Student: The target is S-adenosylmethionine decarboxylase from Electrothrix: MEEDSVFHAALSFKNVGADLGDKKLLQKVAERIVEHFRLDVVDVHWHYYAPIGITGVYVLQQSSLTLHTWPEFKKLVIDVTTCGSAVDLEIILPELKAALSTDTVLLSAEIL

The starting antibody Fv, numbered sequentially along each chain, is: VH: QVQLQQSGPGLVKPSGTLSLTCAVSGASIYGMVRDSWVRQSPGRGLEWIGGIFGGIITKYSPSLKSRVTMSVDQPKNQFSLHLTSVTAADTAVYYCARVDRNKDYWGQGTLVTVSS VL: DIQLTQSPSSLSVSVGDRVTITCRASQAISLYLAWYQQKPGKAPKLLLYAANNLLSGVPSRFSGSGSGTDFTLTISSLQPEDFATYYCQHHYLVSFFGGGTKVEIK

Modelled complex:
């Protein structure tokens, strides 16, 4: 990855069988990504919405990881932005699908 | 500004169907919102009947789900309540309500009386 | 089904008093608990959601706490406009209201 390049990836999980209102589940999912790819967490913020939904933001040393939930649609979106190195999320998809109890994920990744 | 305007009859015969409509102005029926019907009878307080998330996903109170249907008329930007097989116990003030990320909005309330 | 039990059912208080109302859920509901205020002849008004998130325009004397099964609404110094009935609500995919707490002038 070139010195000014930014890696961005998005995961769209659909038909999620696990409870997307459970912050502990969302924390486990985020922490698994962070741990597997050795991303350094600077800060974490969580926000609960009315009527429903959670956003989590992990501020990383050189980027971010965010989670957005739509429990009513059984949908979870995760965005990862990194500088310096790509994050090959395909490697951990089987583990994430199992934790979320879903077979349906769309992965989009690009160098910006 | 968002406004909710209710319409529908205030008198329904026993065993009939209660039907109410809520027109939403100032915002789309779709979005990050829950549109609900809530009723209130003397001595029973507030009761959530059902709701529609983003004009698409409908959920009903477990105690009423066998008798309740909610629907959306997207062209009219309206959502509706139908409660079948009504009895005197269904006499109440009925409200439509919206909760978005910033606040709640309520219709004016409709007293529906179930009487012969 | 989730049942929400509010305590007390009514409360006789004076202006300036600290008011505490509790809501107990029959099973764990995480932080998905809202509080509504209702005055006679009017629609309810949302005060807080997700246990402790105060809506814009709601006075800072109102606060909420709790998670899981036990939740509290606190009014730090009751004002004349705060005499009303207060309802808790579980606000997730399916919703339930508590039985209400009437706050009356002593």
């Amino acid at each position: 990855m070139e010195e000014d390049s930014v890696f961005h990836a998005a995961l769209s999980f659909k038909n999620v069988g696990a409870d997307l209102g459970d912050k502990k589940l969302l924390q486990k999912v985020a922490e698994r990504i962070v741990e597997h790819f050795r991303l350094d967490v600077v800060d974490v913020h969580w926000h609960y919405y009315a009527p429903i939904g959670i956003t989590g933001v992990y501020v990383l040393q050189q980027s971010s990881l965010t989670l957005h939930t739509w429990p009513e649609f059984k949908k979870l979106v995760i965005d990862v932005t990194t500088c310096g190195s790509a994050v090959d999320l395909e490697i951990i998809l089987p583990e994430l699908k199992a934790a979320l109890s879903t077979d349906t994920v769309l992965l989009s990744a690009e160098i910006l | 500004q968002v406004q909710l305007q209710q319409s529908g009859p205030g008198l329904v015969k026993p065993s009939g169907t209660l039907s109410l409509t809520c027109a939403v102005s100032g915002a789309s029926i779709y979005g990050m919102v829950r549109d609900s019907w809530v009723r209130q009878s003397p001595g029973r307080g507030l009761e959530w009947i059902g709701g529609i998330f983003g004009g698409i996903i409908t959920k009903y109170s477990p105690s009423l789900k066998s008798r309740v249907t909610m629907s959306v008329d997207q062209p009219k930007n309206q959502f509706s309540l139908h409660l079948t097989s009504v009895t005197a116990a269904d006499t109440a003030v009925y409200y439509c309500a919206r909760v978005d990320r910033n606040k709640d909005y309520w219709g004016q309330g409709t007293l529906v009386t179930v009487s012969s | 089904d989730i049942q929400l039990t509010q305590s007390p059912s009514s409360l006789s208080v004076s202006v300036g008093d600290r008011v505490t109302i509790t809501c107990r859920a029959s099973q764990a509901i995480s932080l998905y608990l809202a509080w509504y205020q209702q005055k006679p002849g009017k629609a309810p008004k949302l005060l807080l959601y997700a246990a402790n998130n105060l809506l814009s325009g709601v006075p800072s004397r109102f606060s909420g706490s709790g998670s899981g099964t036990d939740f509290t609404l606190t009014i730090s110094s009751l004002q004349p406009e705060d005499f009303a009935t207060y309802y808790c609500q579980h606000h997730y995919l399916v919703s339930f209201f508590g039985g209400g707490t009437k706050v009356e002038i002593k």

Tutor: All the structures and binding changes here are computed predictions, not laboratory measurements.

Student: In the first trial, does light S30->N favour binding or disfavour it?

Tutor: Neither, the prediction suggests. In CDR-L1, the serine only grazes target G21 and Y48, and the asparagine only grazes target G21 and D22. Neither seems to contribute much, so the starting design remains the parent sequence, the best so far.

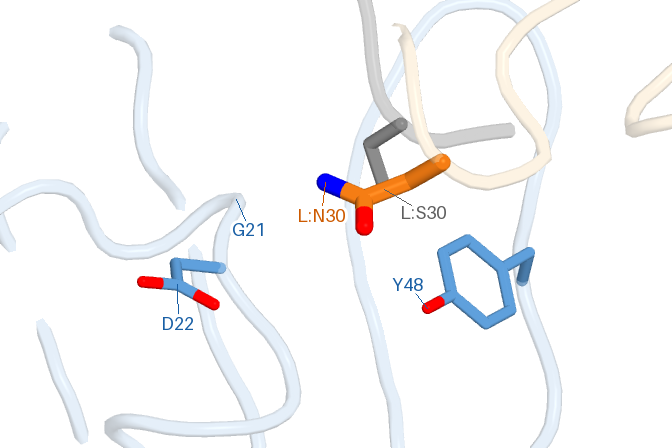
Light S30->N beside target G21, D22 and Y48, with the old side chain gray, the new one orange and the target residues blue. The close-ups each come from a single predicted structure, whose polar contacts are dashed; the discussion ignores those that don't recur across predictions.

Student: Up, down or flat: how does heavy R101->F/light Y49->E affect binding?

Tutor: Far down, as modelled. In the parent sequence, heavy R101 in CDR-H3 rests against target Y49, while light Y49, a framework residue, lies against target Y49 and A50. The variant cannot be placed reliably, and this trial cannot divide the blame between the substitutions.

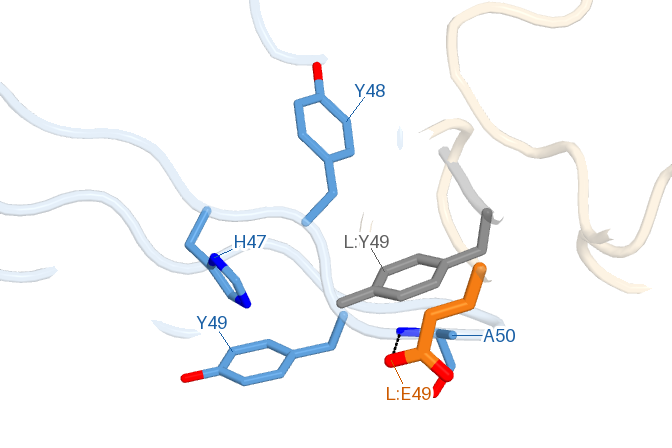
Light Y49->E with target H47, Y48, Y49 and A50.

Student: Would you say light L31->F/light Y32->Q pushes affinity up or down?

Tutor: Predicted affinity goes sharply down. Both original CDR-L1 residues touch target Y48, and light Y32 also meets target G21 and hydrogen-bonds to its backbone. Losing the tyrosine ring or crowding the site with phenylalanine could be responsible, but there is no dependable pose to tell us.

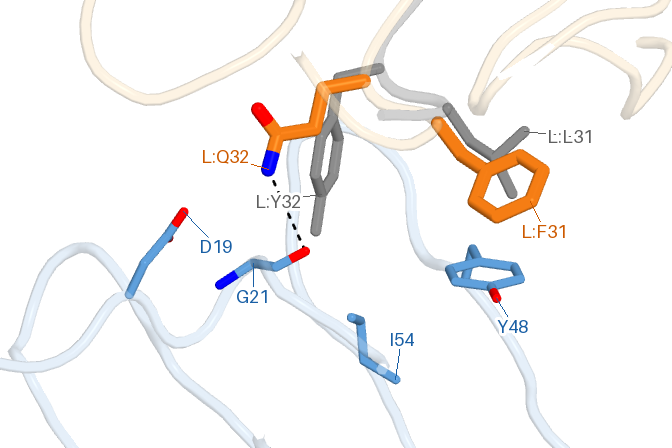
Light L31->F/light Y32->Q with target D19, G21, Y48 and I54.

Student: How would you characterise the effect of light L93->Q?

Tutor: Unfavourable: binding is predicted to suffer. This CDR-L3 leucine sits against target I52 and E72, whereas glutamine finds no lasting contact. Neighbouring light Y92 also loses its packing and backbone hydrogen bond with target G21. A polar amide is probably a poor partner for the target's hydrophobic isoleucine.

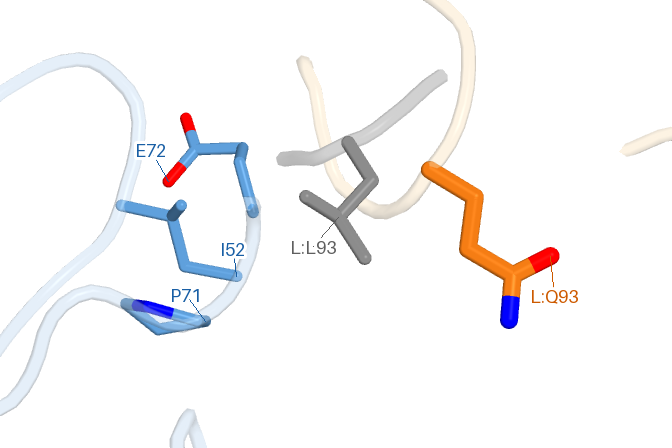
Light L93->Q near target I52, P71 and E72.

Student: Suppose light Y49->L is introduced. What happens to binding?

Tutor: It is expected to decrease greatly. The tyrosine covers target Y49 and A50, and with leucine no convincing arrangement of the complex emerges. Since this substitution comes alone, it suggests that this framework position matters and that hydrophobicity is not enough.

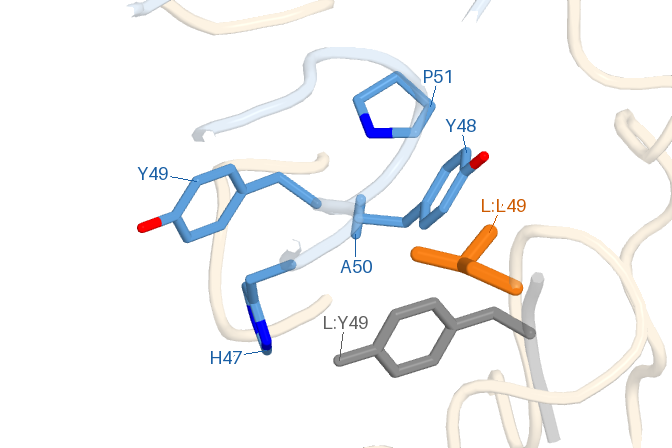
Light Y49->L alongside target H47 through P51.

Student: Does light Y49->M help binding or hinder it?

Tutor: It hinders predicted binding severely. Methionine is long and flexible, but lacks the flat ring and hydroxyl that tyrosine brings to the surface around target Y49 and A50. Either feature might matter, as the variant's placement is too uncertain to interpret.

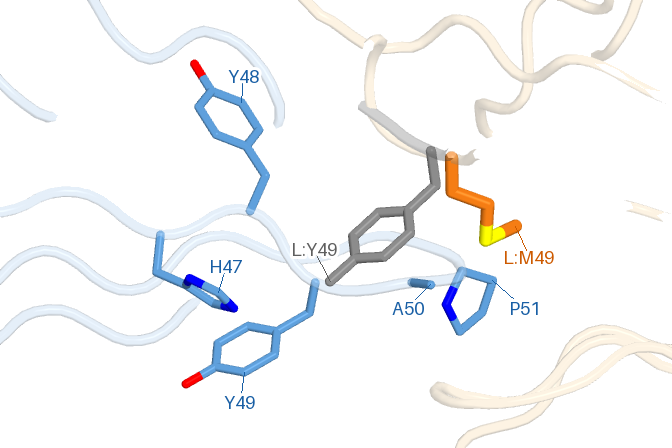
Light Y49->M alongside target H47 through P51.

Student: Is binding up, down or flat with heavy I56->L/light L93->M?

Tutor: Flat, by prediction. Heavy L56 in CDR-H2 keeps the contact with target F73, and light M93 keeps those with target I52 and E72, although light Y92 slips off target P71. Both sites appear to accept a similar nonpolar side chain. The parent sequence is unchanged.

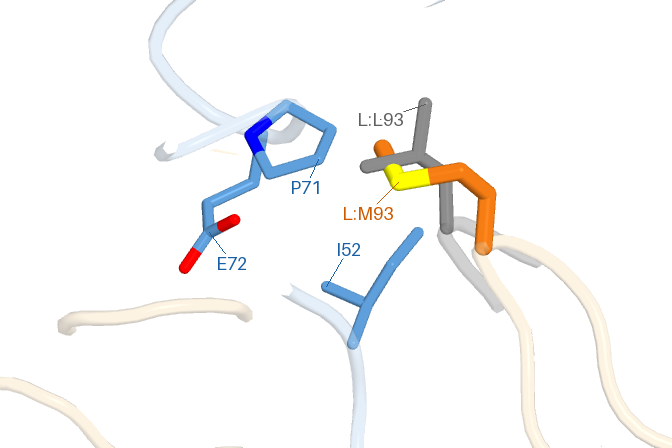
Light L93->M near target I52, P71 and E72.

Student: I'd welcome your opinion on which way light Y49->R moves affinity.

Tutor: A long way down, computationally, and again without a trustworthy pose. Arginine has a planar tip that can stack on rings, but it is charged and flexible, and apparently cannot stand in for tyrosine against target Y49 and A50.

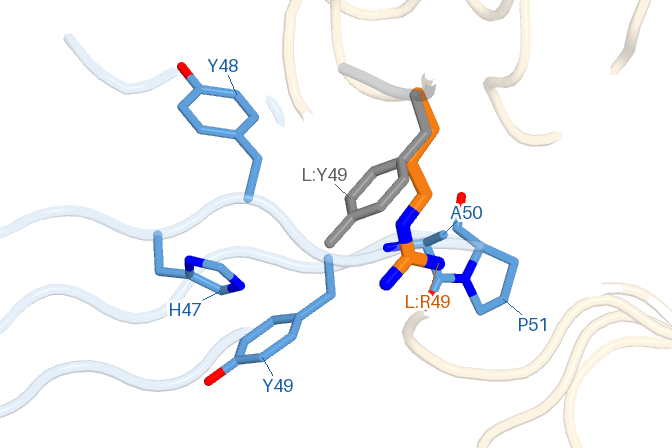
Light Y49->R, laid onto the parent sequence's pose, with target H47 through P51.

Student: Describe the effect of heavy V99->T on binding.

Tutor: Neutral: modelled binding is about the same. Threonine has nearly valine's shape, and preserves this CDR-H3 position's contacts with target A50 and P51. Heavy N102 gains a backbone-to-backbone hydrogen bond with target A50, while light Y92 loses touch with target P71. The valine stays.

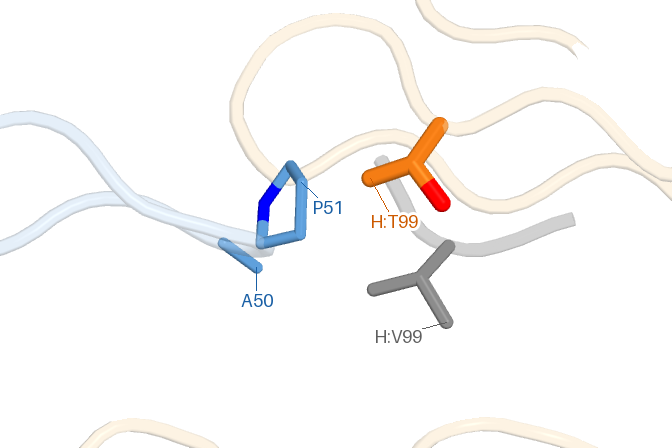
Heavy V99->T beside target A50 and P51.

Student: What happens to binding if heavy M32->R goes in?

Tutor: Predicted binding increases. Methionine in CDR-H1 simply leans on target W70. Arginine keeps that contact and adds a hydrogen bond to the backbone of target I52 and a salt bridge with target E72. Its long stem seems to do methionine's job while its charged tip reaches polar partners. This variant becomes the parent sequence.

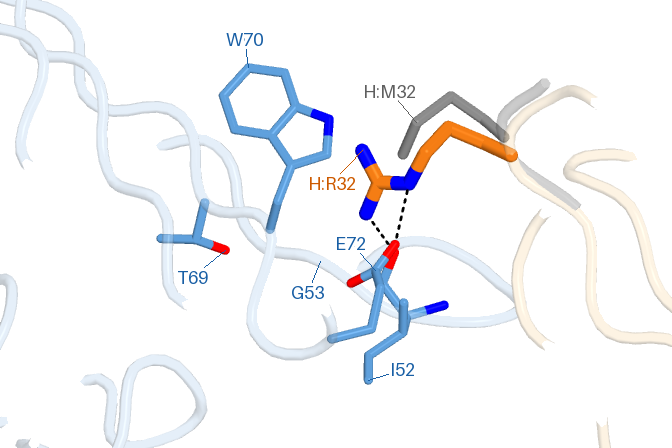
Heavy M32->R among target I52, G53, T69, W70 and E72.

Student: Does heavy I57->V/heavy R101->D favour binding or disfavour it?

Tutor: It favours binding in the prediction, and both substitutions join the parent sequence. In CDR-H2, heavy V57 touches target E72 as well as the original partner, target F73. Heavy D101 lies against target Y49 just as arginine does, despite the reversed charge.

Elsewhere, light Y49 gains a hydrogen bond to the backbone of target Y48. Heavy R32 trades its bonds with target I52 and E72 for packing against target Y49 and P51, and heavy V99 loses contact with target P51. The benefit may lie in this resettling, but neither substitution can be credited alone.

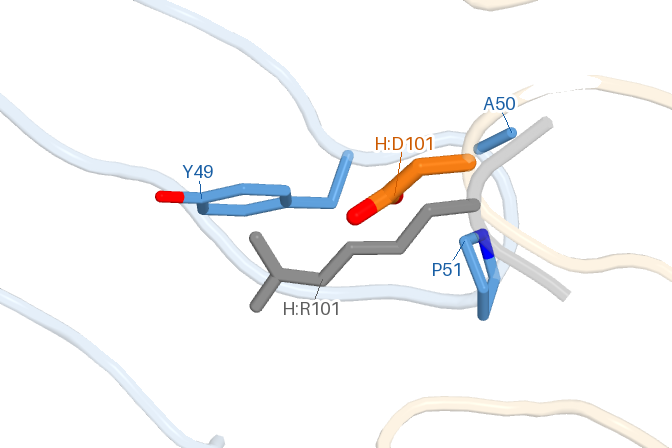
Heavy R101->D with target Y49, A50 and P51.

Student: Up, down or flat for heavy F53->Y/light Y92->S?

Tutor: Down, for computed binding. Either ring at heavy 53 in CDR-H2 meets target I52 and E72. Light Y92, however, hydrogen-bonds to target D19 and the G21 backbone and nestles against target G21, I52 and P71, whereas serine merely brushes target I52. Heavy R32 and V99 also shift their contacts. Losing the tyrosine's reach is a plausible cause, though the trial does not isolate it.

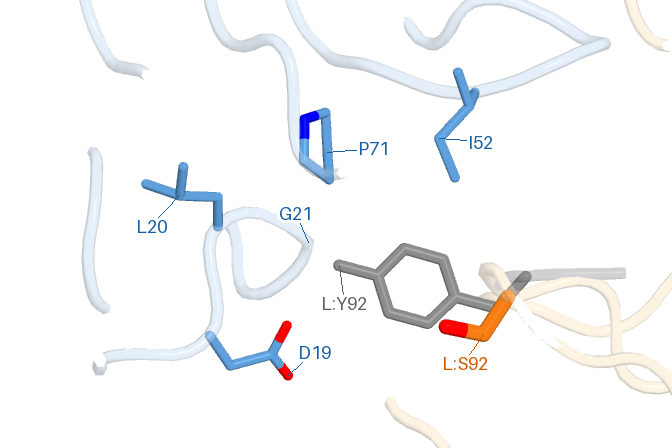
Light Y92->S with target D19, L20, G21, I52 and P71.

Student: In your view, does heavy R32->F raise affinity or lower it?

Tutor: It lowers expected affinity a great deal. In the current parent sequence, arginine spans target Y49, P51 and W70 and hydrogen-bonds to the backbone of target T69. Phenylalanine retains only target W70. Heavy V57 also loses target E72, and light Y49 its packing against target Y48, despite gains for CDR-H3 at target A50 and P51. Bulk apparently cannot replace arginine's length and hydrogen-bond donors.

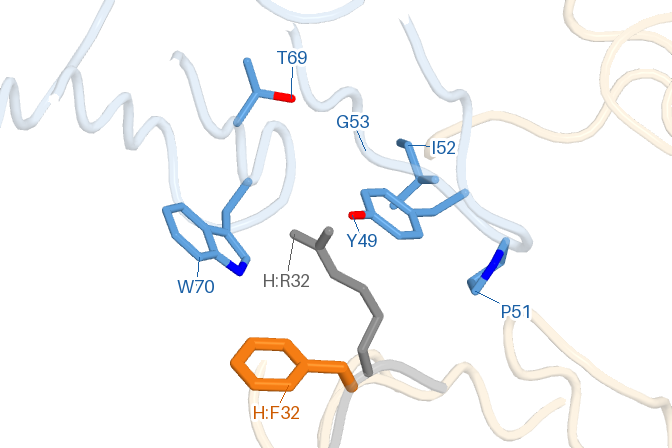
Heavy R32->F among target Y49, P51, I52, T69 and W70.

Student: How would you characterise light S30->N on this parent sequence?

Tutor: Neutral: predicted binding is essentially unaltered. Serine has no consistent contact here, and asparagine just skims target D19, G21 and D22. The position still looks peripheral, and serine is retained.

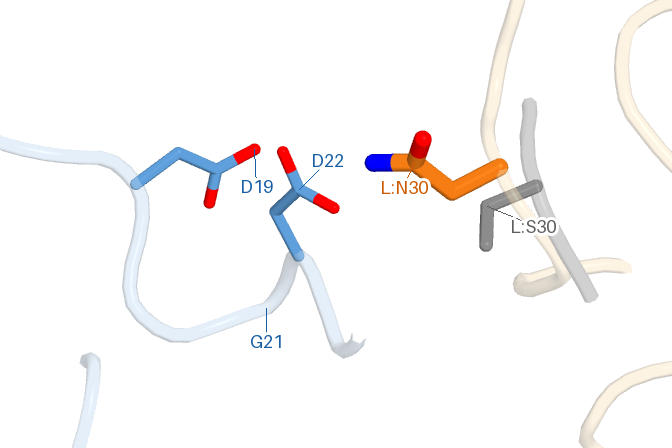
Light S30->N beside target D19, G21 and D22.

Student: Say heavy R34->T is introduced. What happens to binding?

Tutor: It decreases, as modelled. This CDR-H1 arginine touches target P51 and hydrogen-bonds to its backbone, while the shorter threonine keeps only the packing. Light H91 picks up a bond to that backbone, and both it and heavy V99 gain contact with the proline. But heavy R32 loses target P51 and heavy V57 loses target E72, so the compensation seems incomplete.

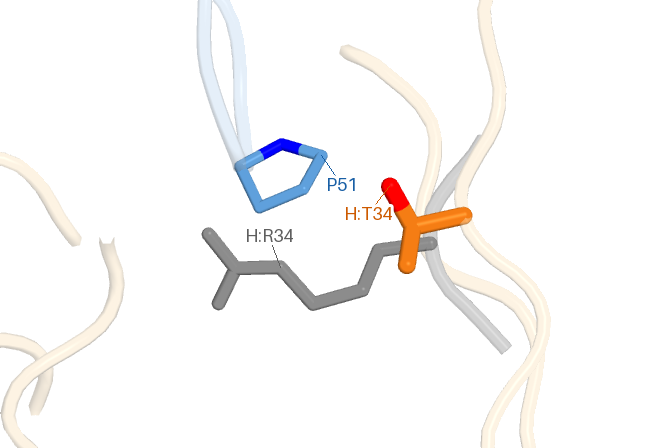
Heavy R34->T beside target P51.

Student: On the current parent sequence, does heavy V99->T favour binding or disfavour it?

Tutor: It is predicted to disfavour it. Valine now touches only target A50. Threonine adds target P51, while heavy R32 loses its contact there. The same substitution is neutral in the starting design, which has methionine at heavy 32, so the cost may come from disturbing the arginine's arrangement.

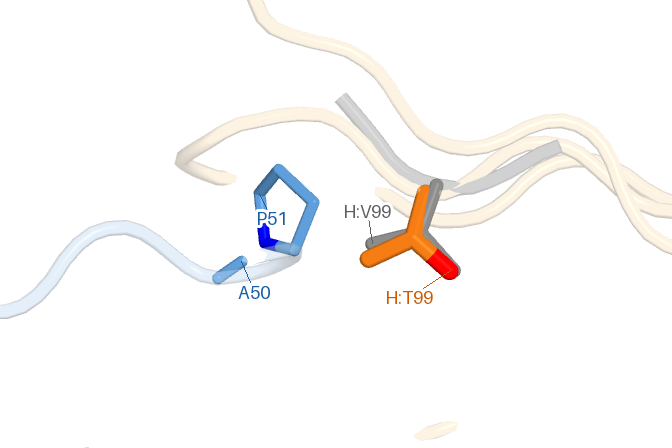
Heavy V99->T with target A50 and P51.

Student: Which design is best overall?

Tutor: The one carrying heavy M32->R/heavy I57->V/heavy R101->D. Its predicted binding is far better than the starting design's, with moderate confidence in the modelled interface. Its sequence is: VH: QVQLQQSGPGLVKPSGTLSLTCAVSGASIYGRVRDSWVRQSPGRGLEWIGGIFGGIVTKYSPSLKSRVTMSVDQPKNQFSLHLTSVTAADTAVYYCARVDDNKDYWGQGTLVTVSS VL: DIQLTQSPSSLSVSVGDRVTITCRASQAISLYLAWYQQKPGKAPKLLLYAANNLLSGVPSRFSGSGSGTDFTLTISSLQPEDFATYYCQHHYLVSFFGGGTKVEIK

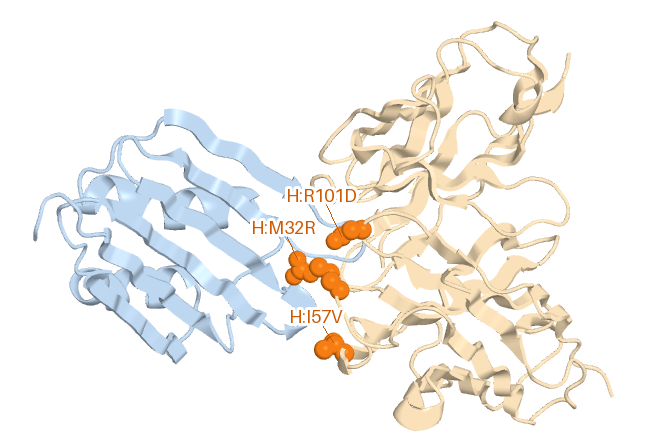
The whole final complex, with the target pale blue, the binder pale orange and the side chains that differ from the start as orange spheres.

Student: So what does this target want from a binder?

Tutor: The predictions favour covering target Y48 through I52, with support at target D19 and G21 and along target T69 through F73. At heavy 32 and 34 they favour arginines, which both pack and donate hydrogen bonds to the target backbone. Tyrosine plays a similar double role at light 49, 32 and 92, though the evidence for the last two comes from paired substitutions.

Around these, the favoured design has nonpolar side chains at light 93 and heavy 53, 56 and 57 against target I52, E72 and F73, and valine at heavy 99 against target A50. Aspartate at heavy 101 does well together with valine at heavy 57, while light 30 seems to matter little.

The predictions argue against removing the ring at light 49, replacing either CDR-H1 arginine with something shorter, or putting a polar group at light 93 or, in the final setting, heavy 99.